User: The target is a DUF4259 domain-containing protein from Hymenobacter, possibly just one domain of it.

Target sequence: MATWGYYNFDNDAAADISTKFRDTHSLGLLTEALTSVTTPDAVEAEAAQQALAAAEIVAALFGKPGRDLPADLLPLTVRLSPEEEPTFRNMATQAVEAIAKRSVLQVHWGKSDDAQDWAQLQQELLGRLR

Starting minibinder: MSKKKRKEKRRLSKELIEAFQEMQEAADKYYENKNSKKGKKLYKKYKEKKKIFEKKYEKQLAV

Predicted structure:
């Protein structure tokens, strides 16, 4: 799976979950991606990339899309019900925190010139999830 | 033009995000009050914000 930048949609895993969400509008797709990184002791890079894209979609569902959200997803991210918001907030926050602190993806970007920019992206995403 | 500058041009504009948020806020107010005497006016406001969002969204996709 290819990666062409450090933004959360700059990889094939993000493109894949974006396509599946576009086609299905499934919230279950998002919960599956988010919970996949909070359960295992070790988080693979592809699962982390997929979960970060899922978290970005959740932020958009809260009315707080990042500027790097694919434009064609934006109209699909209209309103999450008040009953659903706490569950998705908790899942997405836990996933992003796990990835930002202790993932193969964090180690990869931490070695690069983009390390601070990558870390700031995840802190800004966490802010949009609150 | 550098890679970062081309990326910035393809990002969602701040104006589009603001229009999206205003549309969602208007929708929330309408749905919270749809059975009140304010409902018709709130629905009209929501429709106006939605048109603004859709126009900006179409411009974003044209890039």
């Amino acid at each position: 799976m290819a990666t062409w930048g450090y933004y959360n949609f700059d990889n094939d895993a993000a493109a894949d979950i974006s396509t599946k969400f576009r086609d299905t509008h499934s919230l279950g797709l998002l919960t599956e991606a988010l919970t996949s990184v909070t359960t295992p002791d070790a988080v693979e890079a592809e699962a982390a990339q997929q979960a970060l894209a899922a978290a970005e979609i959740v932020a958009a569902l809260f009315g707080k899309p990042g500027r790097d959200l694919p434009a064609d997803l934006l109209p699909l991210t209209v309103r999450l019900s008040p009953e659903e918001e706490p569950t998705f907030r908790n899942m997405a926050t836990q996933a992003v925190e796990a990835i930002a602190k202790r993932s193969v993806l964090q180690v990869h970007w931490g070695k690069s010139d983009d390390a601070q920019d990558w870390a700031q992206l995840q802190q800004e995403l966490l802010g949009r999830l609150r | 033009m550098s890679k970062k500058k081309r990326k910035e041009k393809r990002r969602l504009s701040k104006e589009l995000i603001e229009a999206f948020q205003e549309m969602q806020e208007a929708a929330d107010k309408y749905y919270e009050n749809k059975n009140s005497k304010k409902g018709k006016k709130l629905y009209k406001k929501y429709k106006e914000k939605k048109k603004i969002f859709e126009k900006k969204y179409e411009k974003q996709l044209a890039v």

How does this design sit?

Model: Every structure and outcome here is a computed prediction, with no binding measurement behind it. The binder lays two helices mainly against the target's stretch from G63 to R79. Its first helix brings L16, I17 and F20 to target P65 and L74, flanked by salt bridges to target R67, D68 and R79. The second adds F53 and Y57 around target A71, L74 and P75.

User: The first round pairs L12H with A27F, both in the first helix. L12 packs against target R67 and A71 and hydrogen-bonds to R67, while A27 has no steady contact. What happens?

Model: The predicted effect is strongly negative, and the starting design remains the running best. No reliable pose emerges, so the contacts cannot show which mutation is responsible.

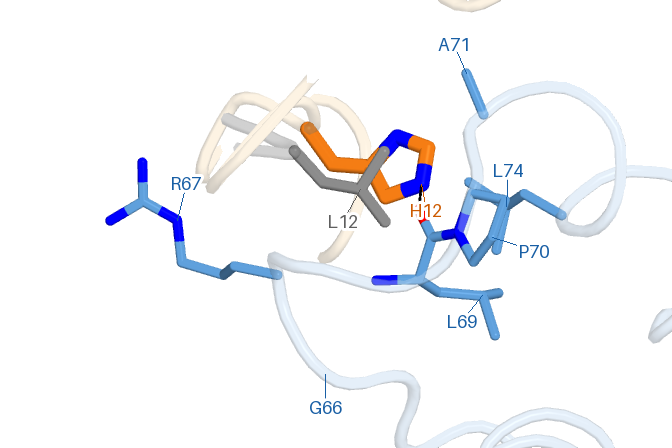
L12H near target R67, A71 and L74, with the old side chain gray, the new one orange and target residues blue. Here and below, any dashes link polar atoms that lie close in one sampled model; the text goes by what most predictions agree on, which may be fewer bonds.

User: What about K7Y with I17V? Binder K7 touches target Y7 and forms salt bridges with target D10 and D68. I17 rests on target P65 and R67.

Model: The pair scores level with the running best and is not kept. The new tyrosine packs against target Y7 and D10 and hydrogen-bonds to the latter, perhaps offsetting the lost salt bridges. The shorter valine retains only P65.

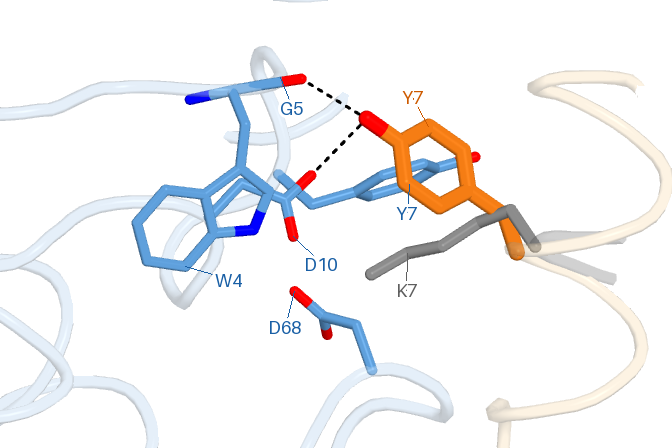
K7Y beside target Y7, D10 and D68.

User: And A27L alone, replacing that alanine with no steady contact?

Model: It scores above the starting design and becomes the running best. L27 reaches target R79, and binder F20 gains contact with target T77 and V78. Leucine probably covers the nonpolar stem of the arginine, which alanine is too short to reach.

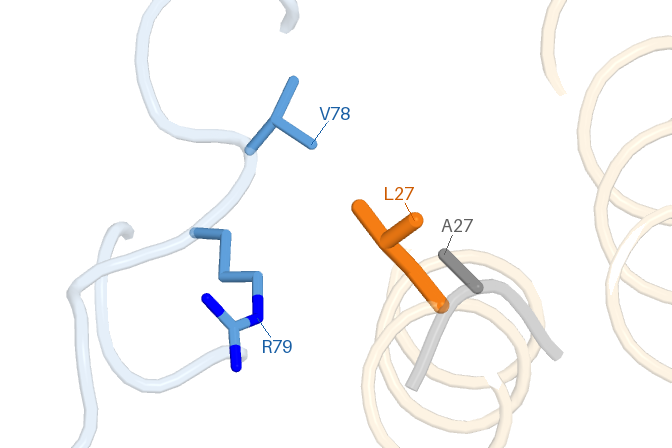
A27L next to target V78 and R79.

User: Next is Q60W in the second helix, where the glutamine has no lasting contact with the target.

Model: It is predicted to destabilize the complex severely and is dropped. The model cannot place this binder with confidence, leaving the cause unclear.

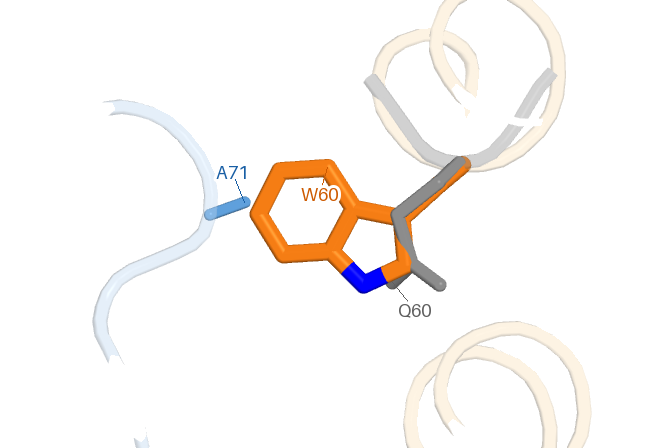
Q60W near target A71, with the variant laid onto the earlier design's pose.

User: In the first helix, Q21 hydrogen-bonds to the backbone of target G63. How does Q21Y fare?

Model: It scores far below the running best, with no dependable pose. A rigid aromatic ring may be hard to fit against this target loop, though no contacts confirm that.

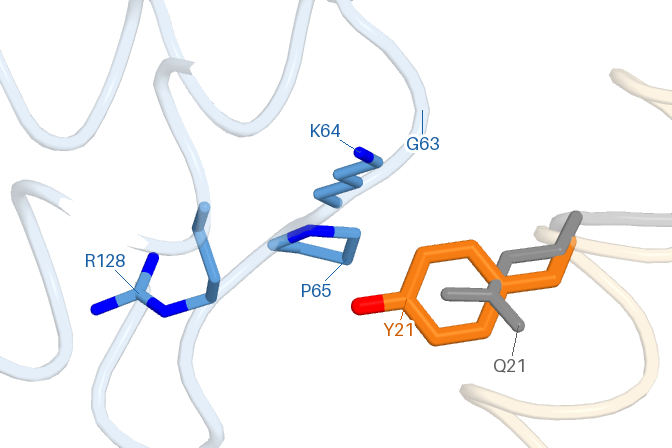
Q21Y near target G63, K64 and P65.

User: Suppose Q21M comes with Q24H. Q21 has that bond to G63, while Q24 touches target V78 and bonds to the backbone of target G63, T77 and V78.

Model: Together they are predicted to boost binding, and both join the running best. H24 hydrogen-bonds to the backbone of target F62 and V78 and packs against F62 and G63, while M21 only grazes G63. Histidine may suit this spot by combining a flat packing face with polar nitrogens, but neither mutation can be credited alone.

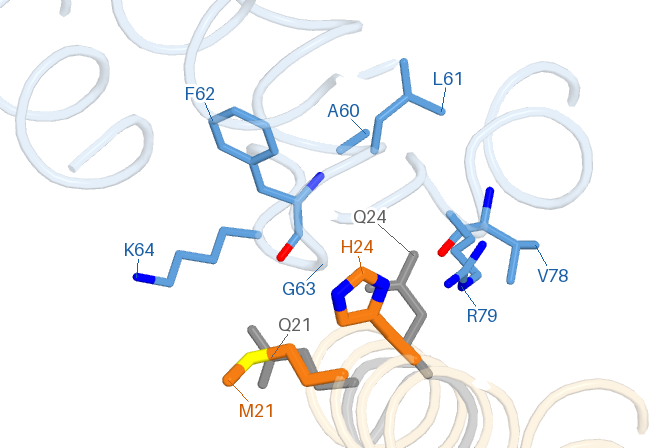
Q24H and Q21M by target F62, G63 and V78.

User: L16 in the first helix leans on target L74. What does L16A do?

Model: The predicted effect is negative and large, so leucine stays. A16 has no steady target contact. The smaller side chain likely leaves a gap in the hydrophobic cover over L74, and may also weaken the binder's own packing.

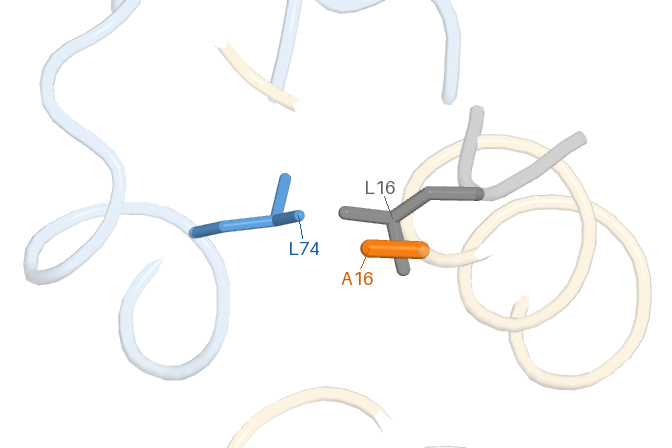
L16A opposite target L74.

User: How about K34P, in the binder's loop, with Q60W? Neither original residue holds a contact with the target.

Model: This variant scores far below the running best and has no trustworthy pose. Proline could strain the loop, but Q60W has already done badly by itself, so the proline's share is unknown.

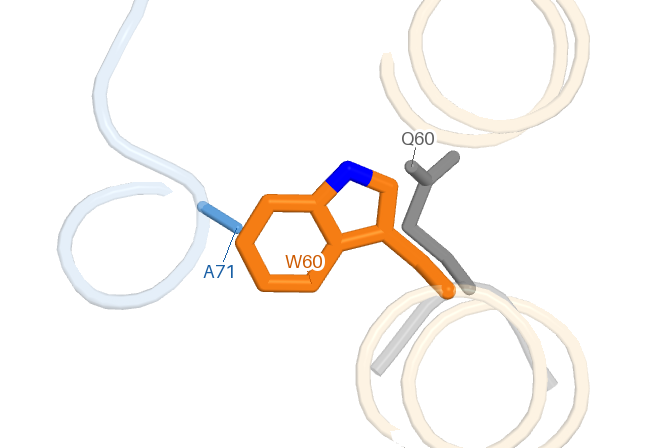
Q60W near target A71, with the variant overlaid on the earlier design's pose.

User: Now K14D with Q60W. K14, in the first helix, lies against target R67, and Q60 still has no steady partner.

Model: This pair is predicted to stabilize the complex and becomes the running best. The pose shifts. D14 forms a salt bridge with R67, and W60 packs against target A71 and D72. Binder R10 now bonds to R67's backbone, while binder R11 loses its contacts with R67 and D68.

Swapping a positive charge for a negative one beside the arginine plausibly favors a pose with room for tryptophan. Still, K14D is never tested alone, and the design has changed at other positions since Q60W's solo round.

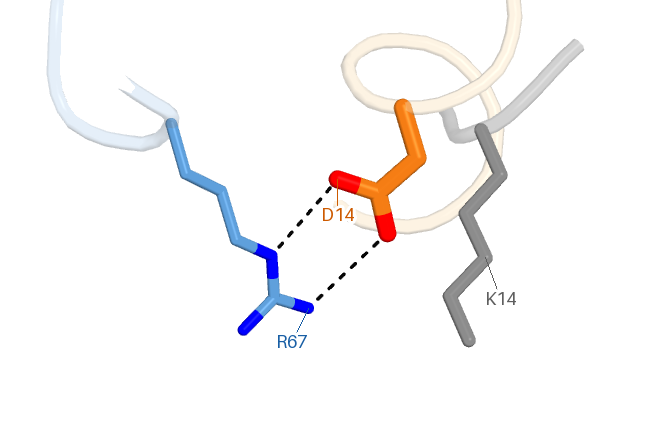
K14D beside target R67, with the old binder laid onto the new pose.

User: What of M1L and K4S, at the binder's N-terminus, where neither residue engages the target?

Model: The predicted effect is neutral, and they are not kept. Both replacements also stay clear of the target, which probably explains it.

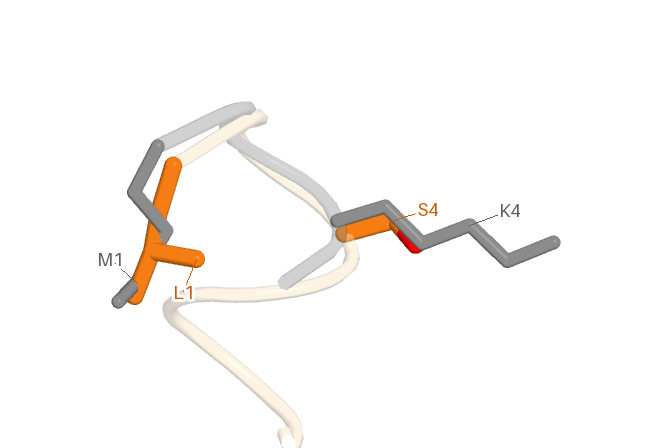
M1L and K4S, with no target residue close enough to draw.

User: Take F20Y with H24W. F20 now packs among target A60, G63, P65, L74, T77 and V78. H24 bonds to the backbone of target L61, G63 and V78 and touches F62, G63 and R79.

Model: They are predicted to diminish binding sharply and are discarded. Y20 gains hydrogen bonds to target A60 and T77 but loses V78. W24 keeps the packing yet has none of histidine's backbone bonds. Larger rings may crowd this site, though either could be responsible.

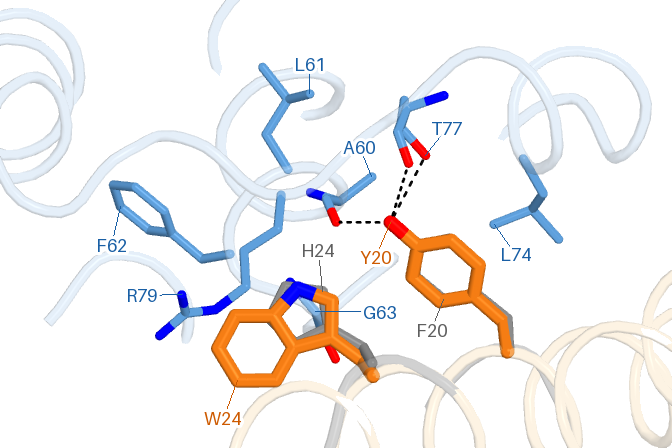
F20Y and H24W among target A60, F62, G63, L74, T77 and R79.

User: And L16G with I17L? L16 contacts target L74, and I17 contacts target R67.

Model: The pair scores far below the running best. L17 reaches target P65, R67 and L74, but G16 has no steady contact. Glycine removes the side chain and tends to loosen helices, so it is the likelier cause, consistent with L16A.

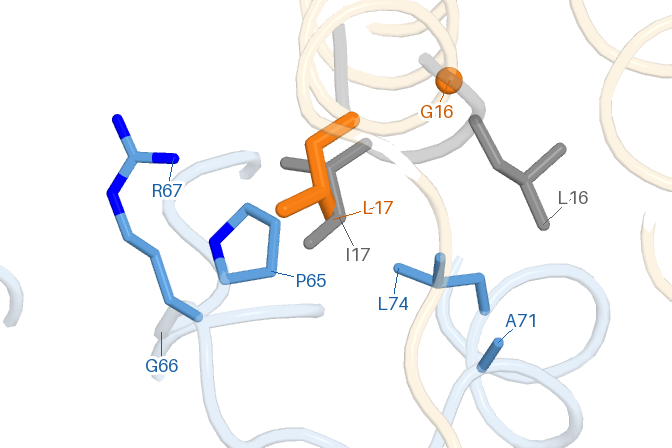
I17L and L16G near target P65, R67 and L74.

User: What if L16A is combined with F53Y? L16 touches target L74, and F53, in the second helix, covers target L74 and P75.

Model: The predicted effect is heavily negative, with no convincing pose. L16A was already costly alone, so this says little about the tyrosine.

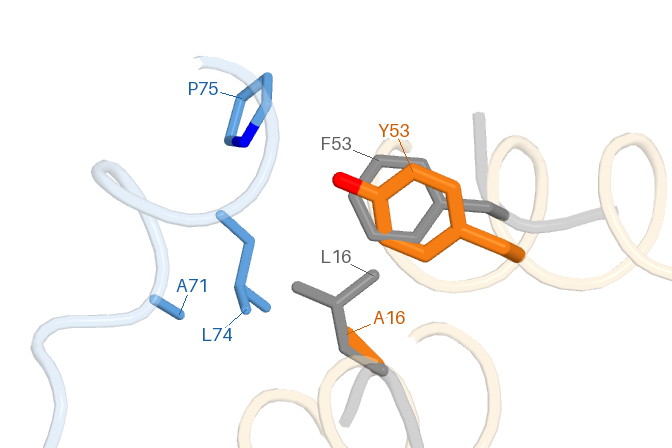
F53Y and L16A near target A71, L74 and P75.

User: Then K4S with E8L, early in the first helix? Neither residue has a steady target contact in the running best.

Model: The variant scores about even and is set aside. S4 and L8 make no lasting contact either, suggesting this end contributes little in the current pose.

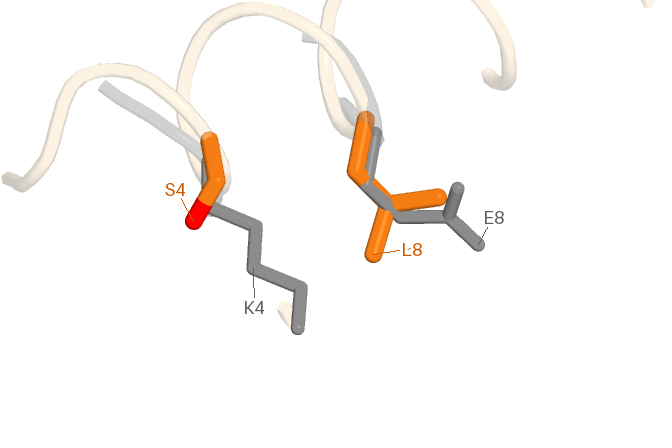
K4S and E8L, with no target residue near enough to show.

User: Consider R10Y with F20Y. Binder R10 packs against target R67 and bonds to its backbone, despite their like charges. F20 sits among target A60, P65, L74, V78 and their neighbors.

Model: They are predicted to destabilize the complex greatly, so neither is kept. The pose shifts, and Y10 has no steady contact. Y20 again bonds to target A60 and T77 while losing V78. Both variants carrying F20Y fare badly, which casts suspicion on it without isolating it.

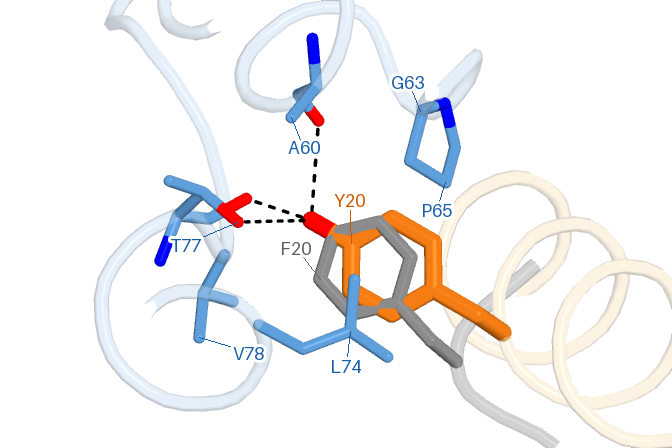
F20Y among target A60, G63, P65, L74, T77 and V78.

User: What does R10K do alone, given the arginine's packing and backbone bond at target R67?

Model: It scores below the running best. K10 remains near R67's positive charge but loses both the bond and the packing. Arginine's longer reach and flat, hydrogen-bonding tip seem to offer something charge alone cannot.

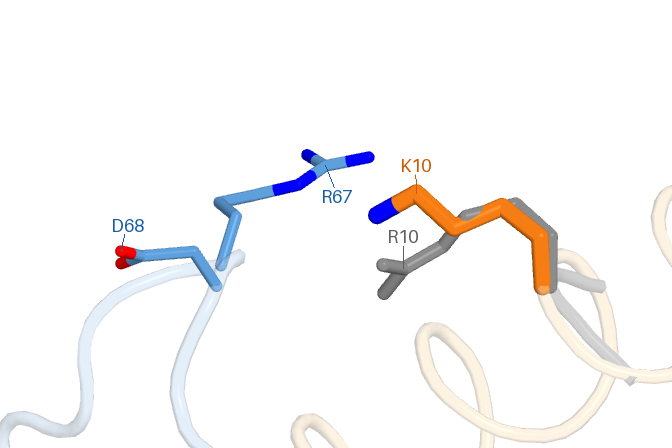
R10K beside target R67 and D68.

User: How do F20H and D28N fare? F20 fills the site between target A60, P65, L74 and V78, and D28, further along the first helix, forms a salt bridge with target R79.

Model: Predicted binding is essentially unchanged, and the running best stands. H20 still packs against target P65, L74, T77 and V78 and bonds to the backbone of L74 and T77. N28 hydrogen-bonds to R79. A compact polar ring therefore seems tolerable here. Binder L16 also loses its L74 contact, hinting that its value goes beyond that contact.

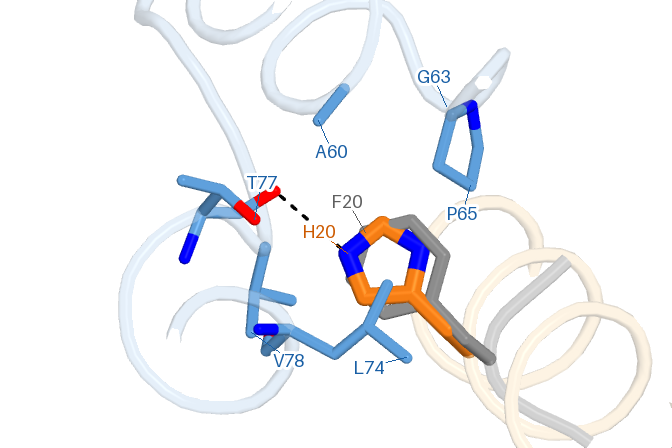
F20H among target P65, L74, T77 and V78.

User: And F53Y by itself, where phenylalanine covers target L74 and P75?

Model: It is predicted to diminish binding substantially and is dropped. Y53 only brushes those residues, and binder F20 and M23 lose contact with target A60 and V78, respectively. The added hydroxyl probably fits poorly in this nonpolar patch and disturbs nearby packing.

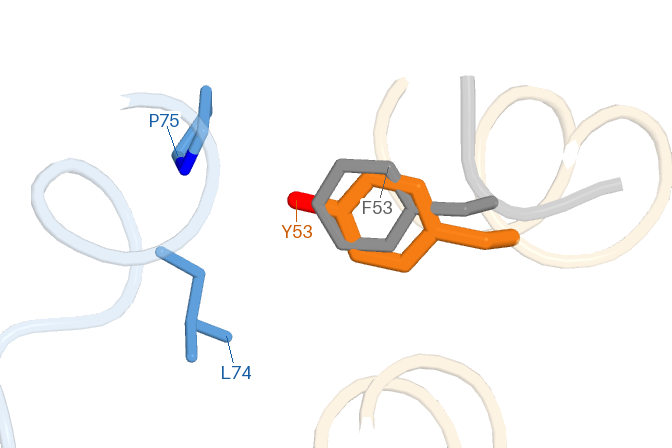
F53Y opposite target L74 and P75.

User: What about R10Q, replacing the arginine that packs against and bonds to target R67?

Model: The predicted effect is negative, so arginine stays. Q10 has no steady contact, and binder I17 loses R67 too. As with lysine, the lost bond and packing likely matter, and removing the like charge does not compensate.

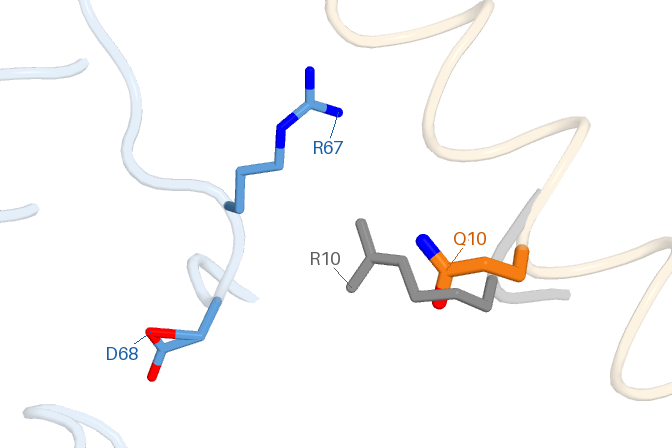
R10Q near target R67 and D68.

User: Which design is best overall?

Model: It is the one carrying K14D, Q21M, Q24H, A27L and Q60W, which scores far above the start and has a confidently predicted interface.

Final sequence: MSKKKRKEKRRLSDELIEAFMEMHEALDKYYENKNSKKGKKLYKKYKEKKKIFEKKYEKWLAV

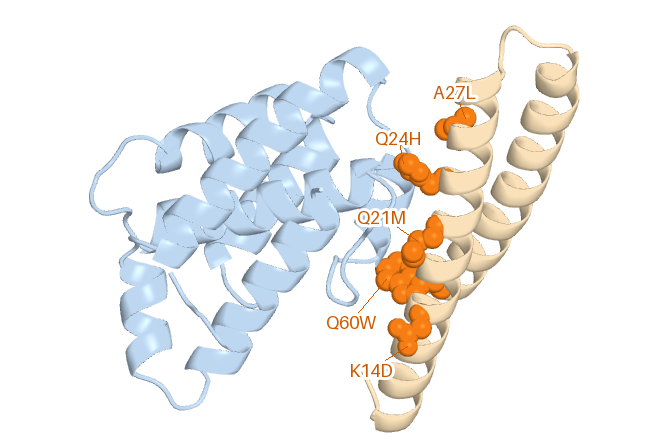
The whole final complex, with the target pale blue, the binder pale orange and side chains that differ from the start as orange spheres.

User: So what does this target want from a binder?

Model: The predictions favor a hydrophobic center over target P65, L74, P75 and V78, supplied by binder L16, F20 and F53. Position 20 takes phenylalanine, or histidine when paired with D28N. Beside it, binder H24 offers a compact ring that bonds to exposed target backbone.

The target's arginines frame this center. At R67, the predictions favor an acid at binder position 14 and arginine at 10. At R79, they favor leucine at 27, beside D28's salt bridge and Y31's packing. Binder Y57 and W60 cover target A71, D72 and P75, although tryptophan is favored only in the design that also has D14.

They argue against shrinking L16, replacing R10, and putting tyrosine at 21 or 53. Larger rings at 20 and 24 are also suspect, though these were tested only in combination.